Scientist: The target is SixA, a phosphohistidine phosphatase from Pseudomonadota, with this sequence: MQLVLVQHGQAVPKDQDPSRPLTDTGRRDADALASFLGRAEAVPPTVWHSGKPRARQTAETLSVGNAAAARDGLGPSDDVEPVAAELAERQSDLMIVGHQPFLGRLASRLLTGDPAGMTVAFEPGSAVGLDRTDEGWALAWMVRPGLFTRG

The starting design is a 73-residue minibinder: SKKRKKKLSKMIERALRQYLEQKEKVKKFVDEVADKGGEDADELAEIAMRVFRDYKKQIMAQIEYLRKKMKEQ

Computed backbone of the complex, before any changes:
Amino acid sequence: MQLVLVQHGQAVPKDQDPSRPLTDTGRRDADALASFLGRAEAVPPTVWHSGKPRARQTAETLSVGNAAAARDGLGPSDDVEPVAAELAERQSDLMIVGHQPFLGRLASRLLTGDPAGMTVAFEPGSAVGLDRTDEGWALAWMVRPGLFTRG
Amino acid sequence: SKKRKKKLSKMIERALRQYLEQKEKVKKFVDEVADKGGEDADELAEIAMRVFRDYKKQIMAQIEYLRKKMKEQ
Repeated sequence: MQLVLVQHGQAVPKDQDPSRPLTDTGRRDADALASFLGRAEAVPPTVWHSGKPRARQTAETLSVGNAAAARDGLGPSDDVEPVAAELAERQSDLMIVGHQPFLGRLASRLLTGDPAGMTVAFEPGSAVGLDRTDEGWALAWMVRPGLFTRG
Repeated sequence: SKKRKKKLSKMIERALRQYLEQKEKVKKFVDEVADKGGEDADELAEIAMRVFRDYKKQIMAQIEYLRKKMKEQ
């Protein structure tokens, strides 16, 4: 089972737009990530997001065939354990588009057993690939927006 | 606890296997791109190496954390 964790692209500050949609940079980074994952055939057919505009917009850019859906429990400060427990039973591949600190805590929980065990590197527009086997979770790959710029 | 120490050991073993598998995949990709040549060969190889560099840093941090926890058991 393959899990892809994506931090939403750069978003407008709350004092400029309370709904915090993606900036132009955030959209360009999401487009670049979509191109990279598409070429690598690494986009799961199911995509969940938190429902926040910035996460939805990122998920819609990355998903194929309107596969993006909002799910409860993926907010920035939500407890990771319910999602971790659900993921332990899931057989089909999944992408989650969300926020820090939730994504870092979820990744740490899966990789170490402790949501506060280690810092997992995320920034806006980055993605982390995880694989689950009968032996547990392993870090498969990670990418960040700076990897896709010309230069 | 013995059960916790055994679980941590399995997690370390899994992480090490994944690291070695990814290292070999990246090496094969870089060699293949170099053999084929083409307009984008150097750029694709450089991107793959940067991706692996970031991955290596993260998985080594995971292994270091797990080894530390195992010593504390």

How does it sit on the target?

Colleague: None of these binders has been made or assayed, so every structure and outcome is a prediction. Two binder helices lie across SixA. From the first, Met11 rests on the target's Thr112, Arg14 and Arg17 reach its Glu135, and Gln18 and Gln22 lie along the strand holding its Ala138 and Ala140. The second runs from the target's Leu147 to its Thr112. Along it, Asp54 forms a salt bridge with the target's Arg144, while Tyr55, Gln58 and Gln62 hydrogen-bond to target backbone. Residues numbered above 100 always belong to the target, and each variant is compared with the parent, the best design so far.

Scientist: What does R53N do?

Colleague: It is predicted to be harmless, with no gain, so the parent stays. Neither arginine nor the shorter, neutral asparagine makes lasting contact with the target from this spot on the second helix, which probably explains the indifference.

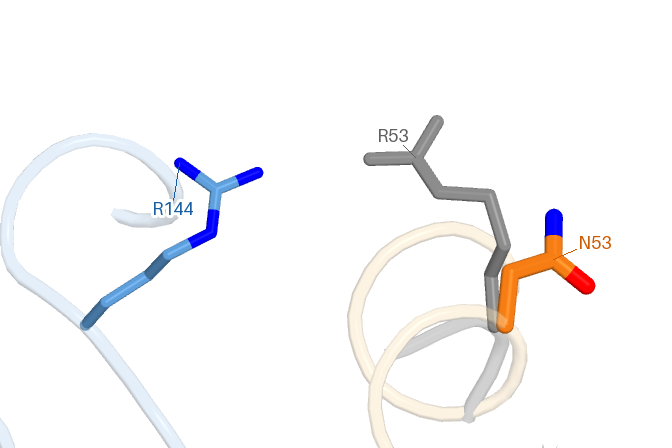
R53N is shown near the target's Arg144, with the old side chain gray, the new one orange and target residues blue. Each close-up shows one of several predicted models, with close polar atoms joined by dashes; the description keeps to bonds found in a majority of the models.

Scientist: And R17M+I59Y?

Colleague: That pair is predicted to be very harmful. Methionine cannot replace the salt bridge from the binder's Arg17 to Glu135, and tyrosine adds bulk where its Ile59 only grazes Leu139. The variant has no reliable modelled placement, so neither change can be singled out.

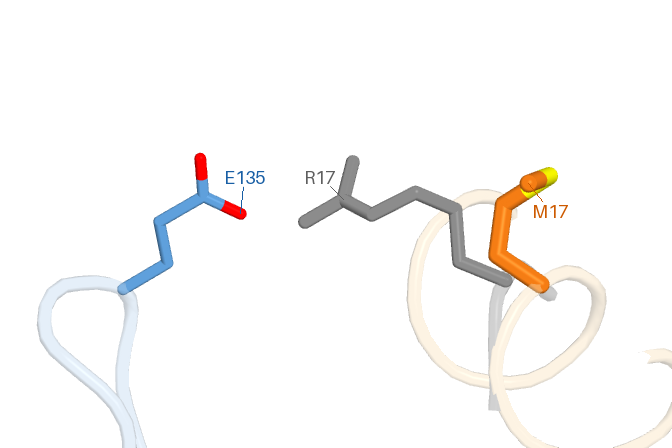
R17M is shown with the target's Glu135.

Scientist: What about Q18D, on the first helix?

Colleague: The prediction is harmless, and the parent stands. The binder's Gln18 rests against Ala138, which the shorter aspartate hardly reaches. Its Tyr55 also loses a hydrogen bond to the Leu139 backbone and contact with Trp141, apparently at little cost.

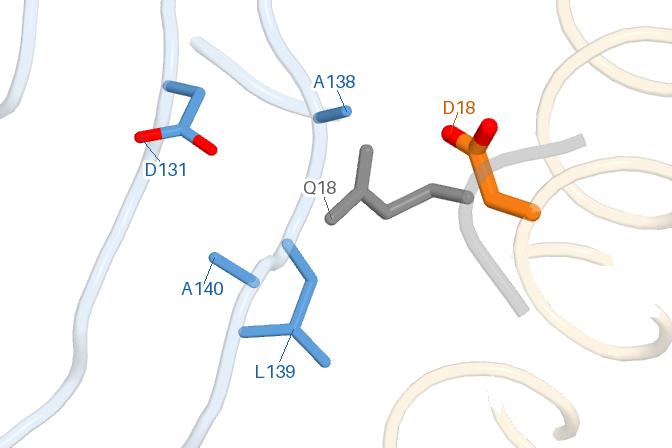
Q18D appears among the target's Asp131, Ala138, Leu139 and Ala140.

Scientist: How does M11L fare?

Colleague: It is predicted to be harmful and is dropped. The binder's Met11 lies against Thr112, but with leucine the binder cannot be placed with confidence. A branched side chain may suit this spot less than a long, flexible one, though there are no contacts to confirm that.

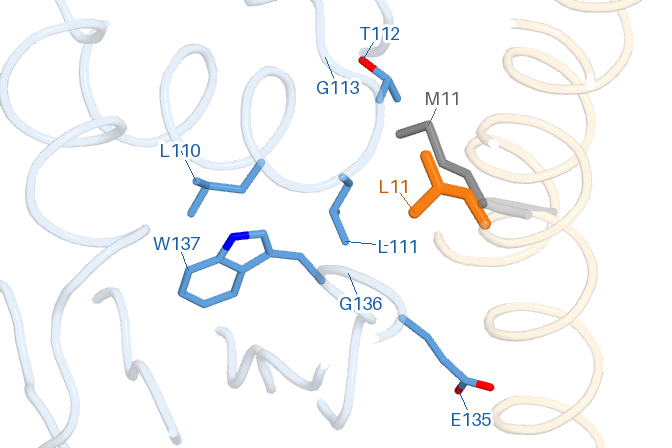
M11L is shown with nearby target residues, including Leu110, Leu111 and Thr112.

Scientist: What happens with R14I?

Colleague: This change is predicted to be very helpful, and the variant becomes the parent. On the first helix, Arg14 lies against the target's Glu135 and Ala138 without forming a salt bridge. Isoleucine keeps those contacts and adds Gly136. A compact hydrophobic side chain probably covers these small strand residues better than a mobile, charged one.

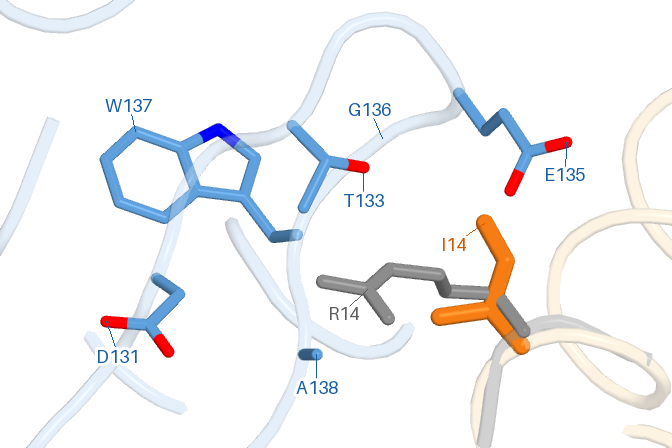
R14I is shown against target residues including Glu135, Gly136 and Ala138.

Scientist: And Y65W, near the end of the second helix?

Colleague: It is predicted to be harmless but no better, so tyrosine stays. The binder's Tyr65 sits against Thr112, Asp114 and Gly117 and hydrogen-bonds to Asp114. Tryptophan covers the same residues, reaches Met118 and bonds to the Gly117 backbone instead, which looks like an even trade.

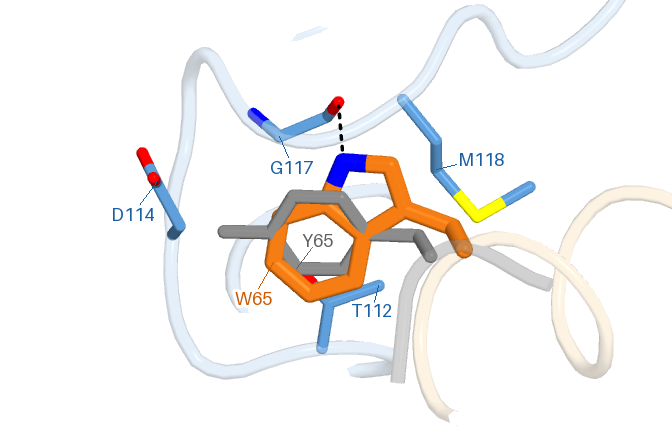
Y65W is shown with the target's Thr112, Asp114, Gly117 and Met118.

Scientist: What comes of Q22E+E46V?

Colleague: Together they are predicted to be very harmful. In this parent, the binder's Gln22 hydrogen-bonds to the Ala140 backbone, whereas glutamate makes no lasting contact, and its Gln18 also comes away from Ala138. Val46 reaches the target's Pro101, where Glu46 had no steady partner. Losing the glutamine's hydrogen-bond donor is a plausible cause, but the changes are not separated.

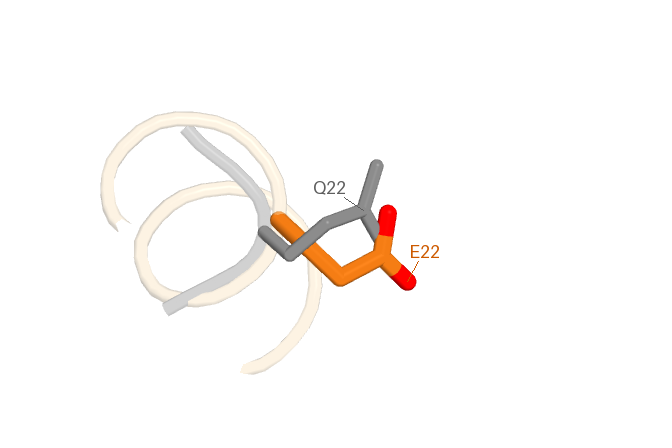
Q22E is shown with the old binder laid onto the new pose and no target residue near enough to draw.

Scientist: What about M11R+I47F?

Colleague: The combination is predicted to be helpful, and both changes are carried forward. The binder's Arg11 keeps methionine's contact with Thr112 and adds a hydrogen bond to the Leu110 backbone, despite the like charge of Arg109 nearby. On the second helix, Ile47 only brushes Leu147, while phenylalanine settles against the target's Phe36 and Leu147. The new bond, the fuller hydrophobic contact or both could account for the gain.

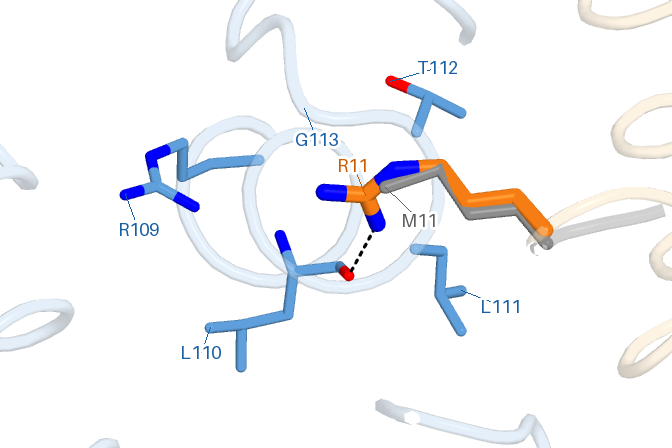
M11R appears beside the target's Arg109 through Gly113.

Scientist: How does I14V+Y55L do?

Colleague: It is predicted to be harmful, so neither change stays. Valine at binder position 14 gives up isoleucine's contact with Gly136. Leucine at 55 still lies on the target's Leu139, Ala140 and Trp141, but has no hydroxyl to bond to the Leu139 backbone. Either loss may matter, and gains elsewhere, including a bond from the binder's Gln18 to that backbone, do not appear to compensate.

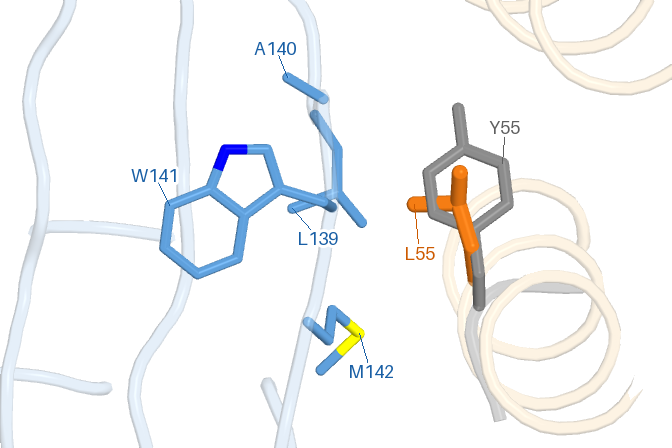
Y55L is shown along the target's Leu139, Ala140, Trp141 and Met142.

Scientist: And F47Y?

Colleague: That change is predicted to be very harmful, and phenylalanine stays. Tyrosine still meets the target's Phe36 and Leu147 and adds Phe148, while the binder's Arg50 loses a hydrogen bond to the Gly146 backbone. A likely reason is that the hydroxyl must shed water in a hydrophobic patch without finding a partner there.

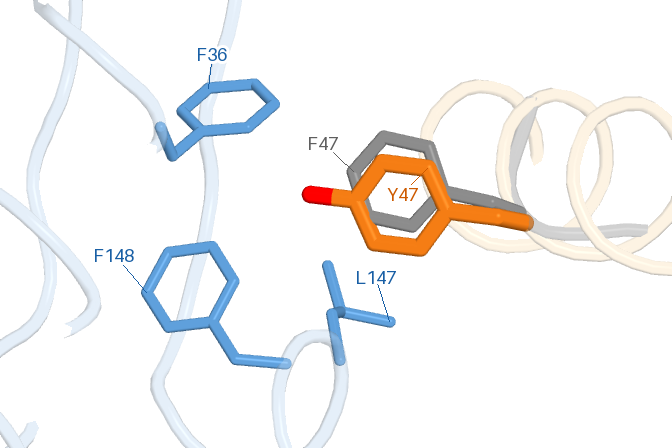
F47Y is shown with the target's Phe36, Leu147 and Phe148.

Scientist: What does E43K+V51A do?

Colleague: The pair is predicted to be harmless, leaving the parent in place. The binder's Glu43 has a salt bridge with Arg150, which lysine exchanges for contact with Gly151. Its Val51 rests on Leu147, while alanine only skims Met142 and Leu147, and its Asp54 gains packing against Arg144. The lost contacts may be minor, or the effects may cancel.

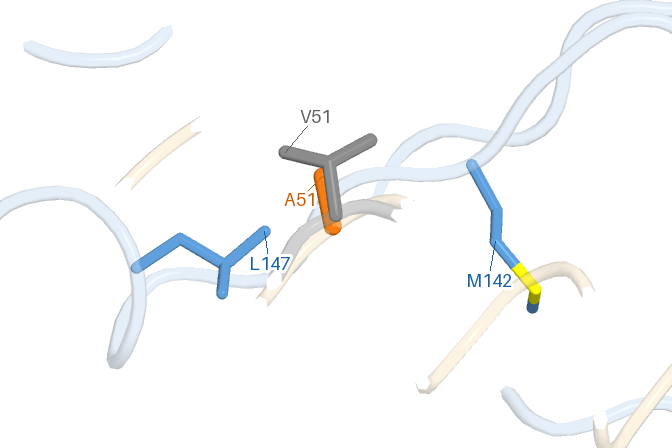
V51A appears near the target's Met142 and Leu147.

Scientist: How about Y65H?

Colleague: Histidine is predicted to be very harmful here. It keeps tyrosine's contacts with the target's Thr112 and Gly117, adds Met118, and swaps the Asp114 hydrogen bond for one to the Gly117 backbone. Tryptophan makes that same swap harmlessly, so the lost bond is a poor explanation. Perhaps histidine's smaller, more polar ring covers this surface less well.

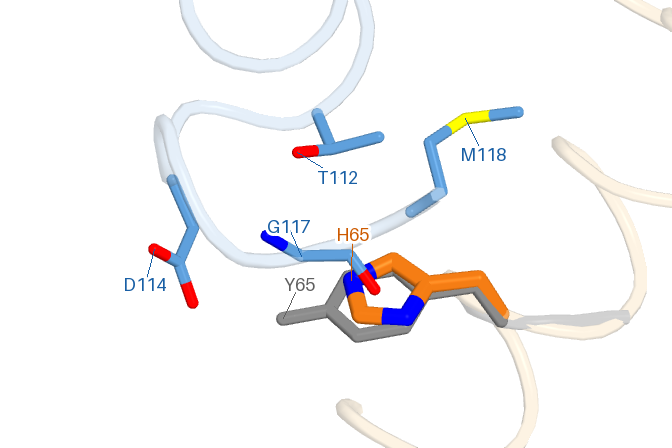
Y65H is shown with the target's Thr112, Asp114, Gly117 and Met118.

Scientist: What is the effect of I59L, on the second helix?

Colleague: It is predicted to be harmful and is not kept. Isoleucine hardly reaches the target's Leu139, and leucine lies more fully against it. That would ordinarily look favorable, so the contacts do not explain this result.

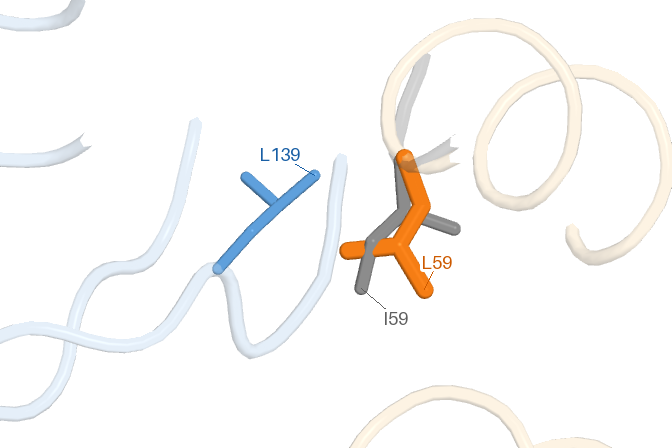
I59L is shown beside the target's Leu139.

Scientist: And Q58W next to it?

Colleague: This variant is predicted to be very harmful. The binder's Gln58 hydrogen-bonds to the backbone of Thr119 and Ala121 while nestling against Val120, Leu139 and Met142. Tryptophan extends the packing to Ala121, Phe122 and Val128 but loses those bonds. It probably covers polar backbone groups without satisfying them as the amide does.

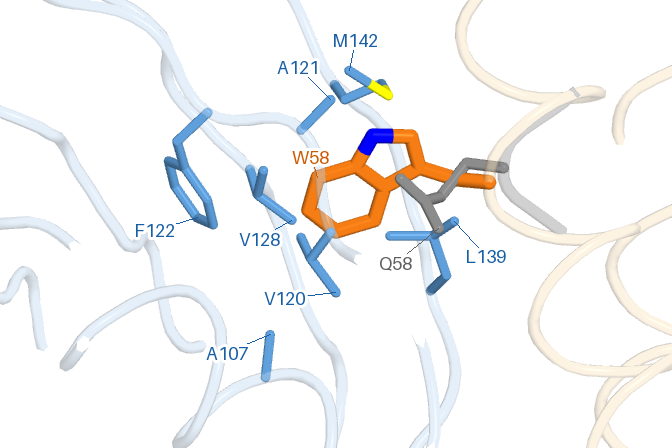
Q58W appears among target residues including Val120, Ala121, Phe122, Val128, Leu139 and Met142.

Scientist: What happens with Q58M+Q62I?

Colleague: These changes are also predicted to be very harmful. Methionine keeps the packing at binder position 58 but loses the bonds to Thr119 and Ala121. Isoleucine at 62 loses glutamine's packing and backbone bond with the target's Leu111, and lies on Met118 and Leu139. The outcome fits a need for the amide at 58, although this pair cannot isolate it.

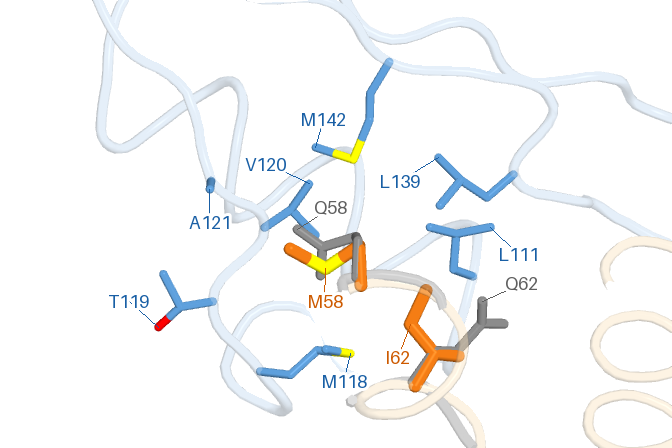
Q58M+Q62I is shown with target residues including Leu111, Met118, Thr119, Ala121 and Leu139.

Scientist: How does E46K fare?

Colleague: It is predicted to be helpful and joins the parent. Neither glutamate nor lysine holds a contact with the target from this second-helix position. The binder's Arg50 is no longer close to the like-charged Arg144, but it also loses its Gly146 backbone bond and its contact with Leu147. The contacts give no clear reason, and an indirect charge effect is only a guess.

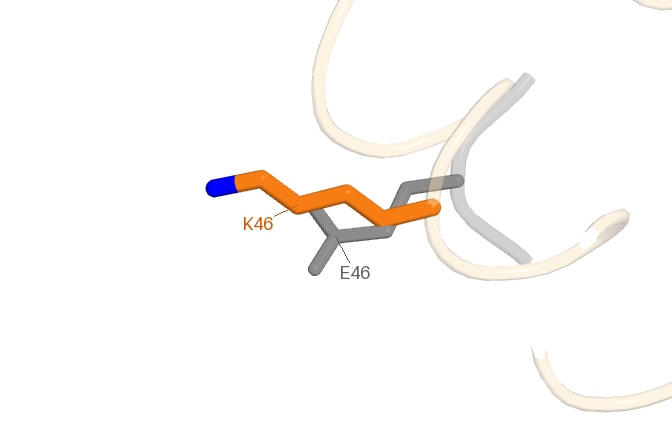
E46K is shown with no target residue close enough to draw.

Scientist: What about Q62L?

Colleague: Leucine is predicted to be harmless, with no advantage, so glutamine remains. It preserves the packing against the target's Leu111 and Met118 without the Leu111 backbone bond. Other contacts shift, with the binder's Ile59 settling on Leu139 and its Tyr65 losing the bond to Asp114. The hydrogen bond at 62 thus seems dispensable, which points toward position 58 in the earlier pair, though isoleucine and leucine need not behave alike.

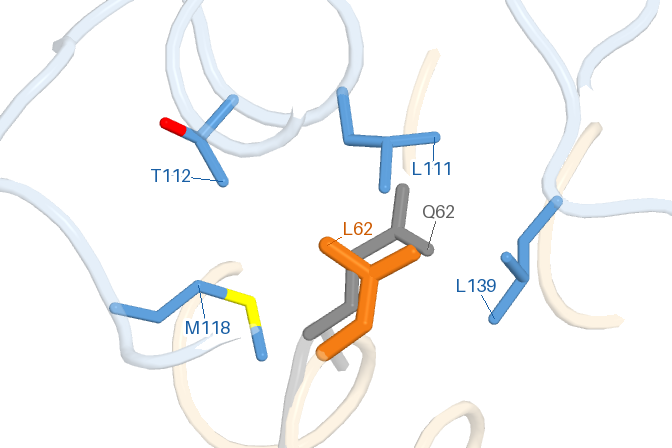
Q62L is shown with the target's Leu111, Thr112, Met118 and Leu139.

Scientist: And A61K?

Colleague: The change is predicted to be harmless, and the parent is unchanged. The binder's Ala61 only brushes Met118, and lysine just skims Met118 and Thr119. This position probably lies at the rim, with room for a long, charged side chain.

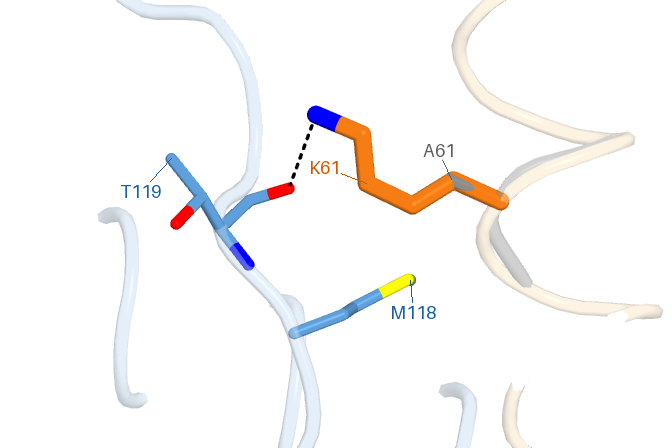
A61K appears near the target's Met118 and Thr119.

Scientist: What does V51S do?

Colleague: It is predicted to be harmful, so valine stays. In this parent, the binder's Val51 lightly touches Met142 and Leu147, whereas serine hydrogen-bonds to the Met142 backbone. Since alanine is tolerated alongside E43K, small size alone is an unlikely cause. The new bond may not repay the cost of putting a hydroxyl among nonpolar neighbors.

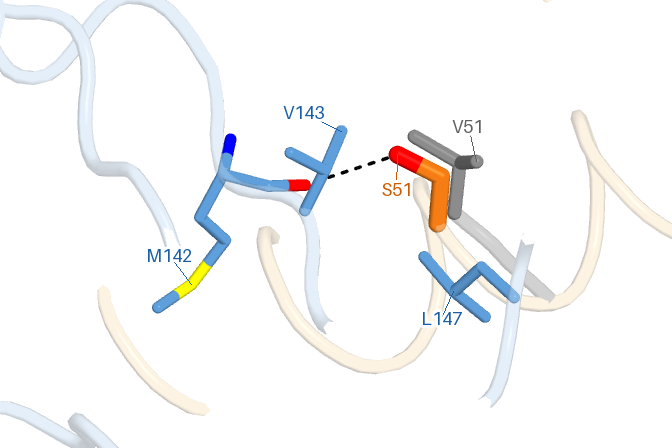
V51S is shown with the target's Met142, Val143 and Leu147.

Scientist: Which design comes out best overall?

Colleague: The one carrying M11R+R14I+E46K+I47F. It is predicted to be far better than the start, and its interface is modelled with confidence. Its sequence is: SKKRKKKLSKRIEIALRQYLEQKEKVKKFVDEVADKGGEDADELAKFAMRVFRDYKKQIMAQIEYLRKKMKEQ

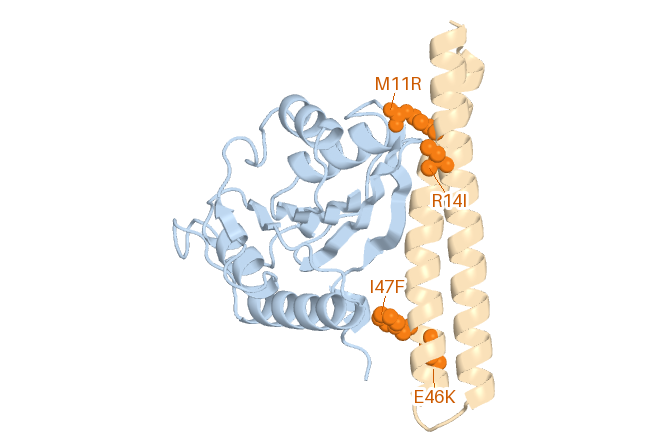
The whole final complex is shown with the target pale blue, the binder pale orange and the side chains that differ from the start as orange spheres.

Scientist: So what does this target want from a binder?

Colleague: The predictions favor hydrophobic cover combined with well-placed hydrogen bonds to target backbone. On the binder's first helix, that means isoleucine at 14, over the target's Gly136 and Ala138. Arginine at 11 and phenylalanine at 47 are favored as a pair, one reaching the Leu110 backbone and the other the target's patch of Phe36, Leu147 and Phe148.

On the second helix, they favor glutamine at 58 for the backbone of Thr119 and Ala121, a large aromatic ring at 65, and a small nonpolar side chain at 51. Position 62 accepts glutamine or leucine, while Lys46 and Ile59 are preferred for unclear reasons. The binder's Arg17, Gln22 and Tyr55 look worth keeping, though the evidence comes only from paired changes, and its Asp54 retains a salt bridge with Arg144 that no variant tests directly.

The predictions argue against hydroxyls at 47 and 51, leucine at 11 or 59, histidine at 65, and trading the amide at 58 for hydrophobic bulk, even when the replacement touches more of the target.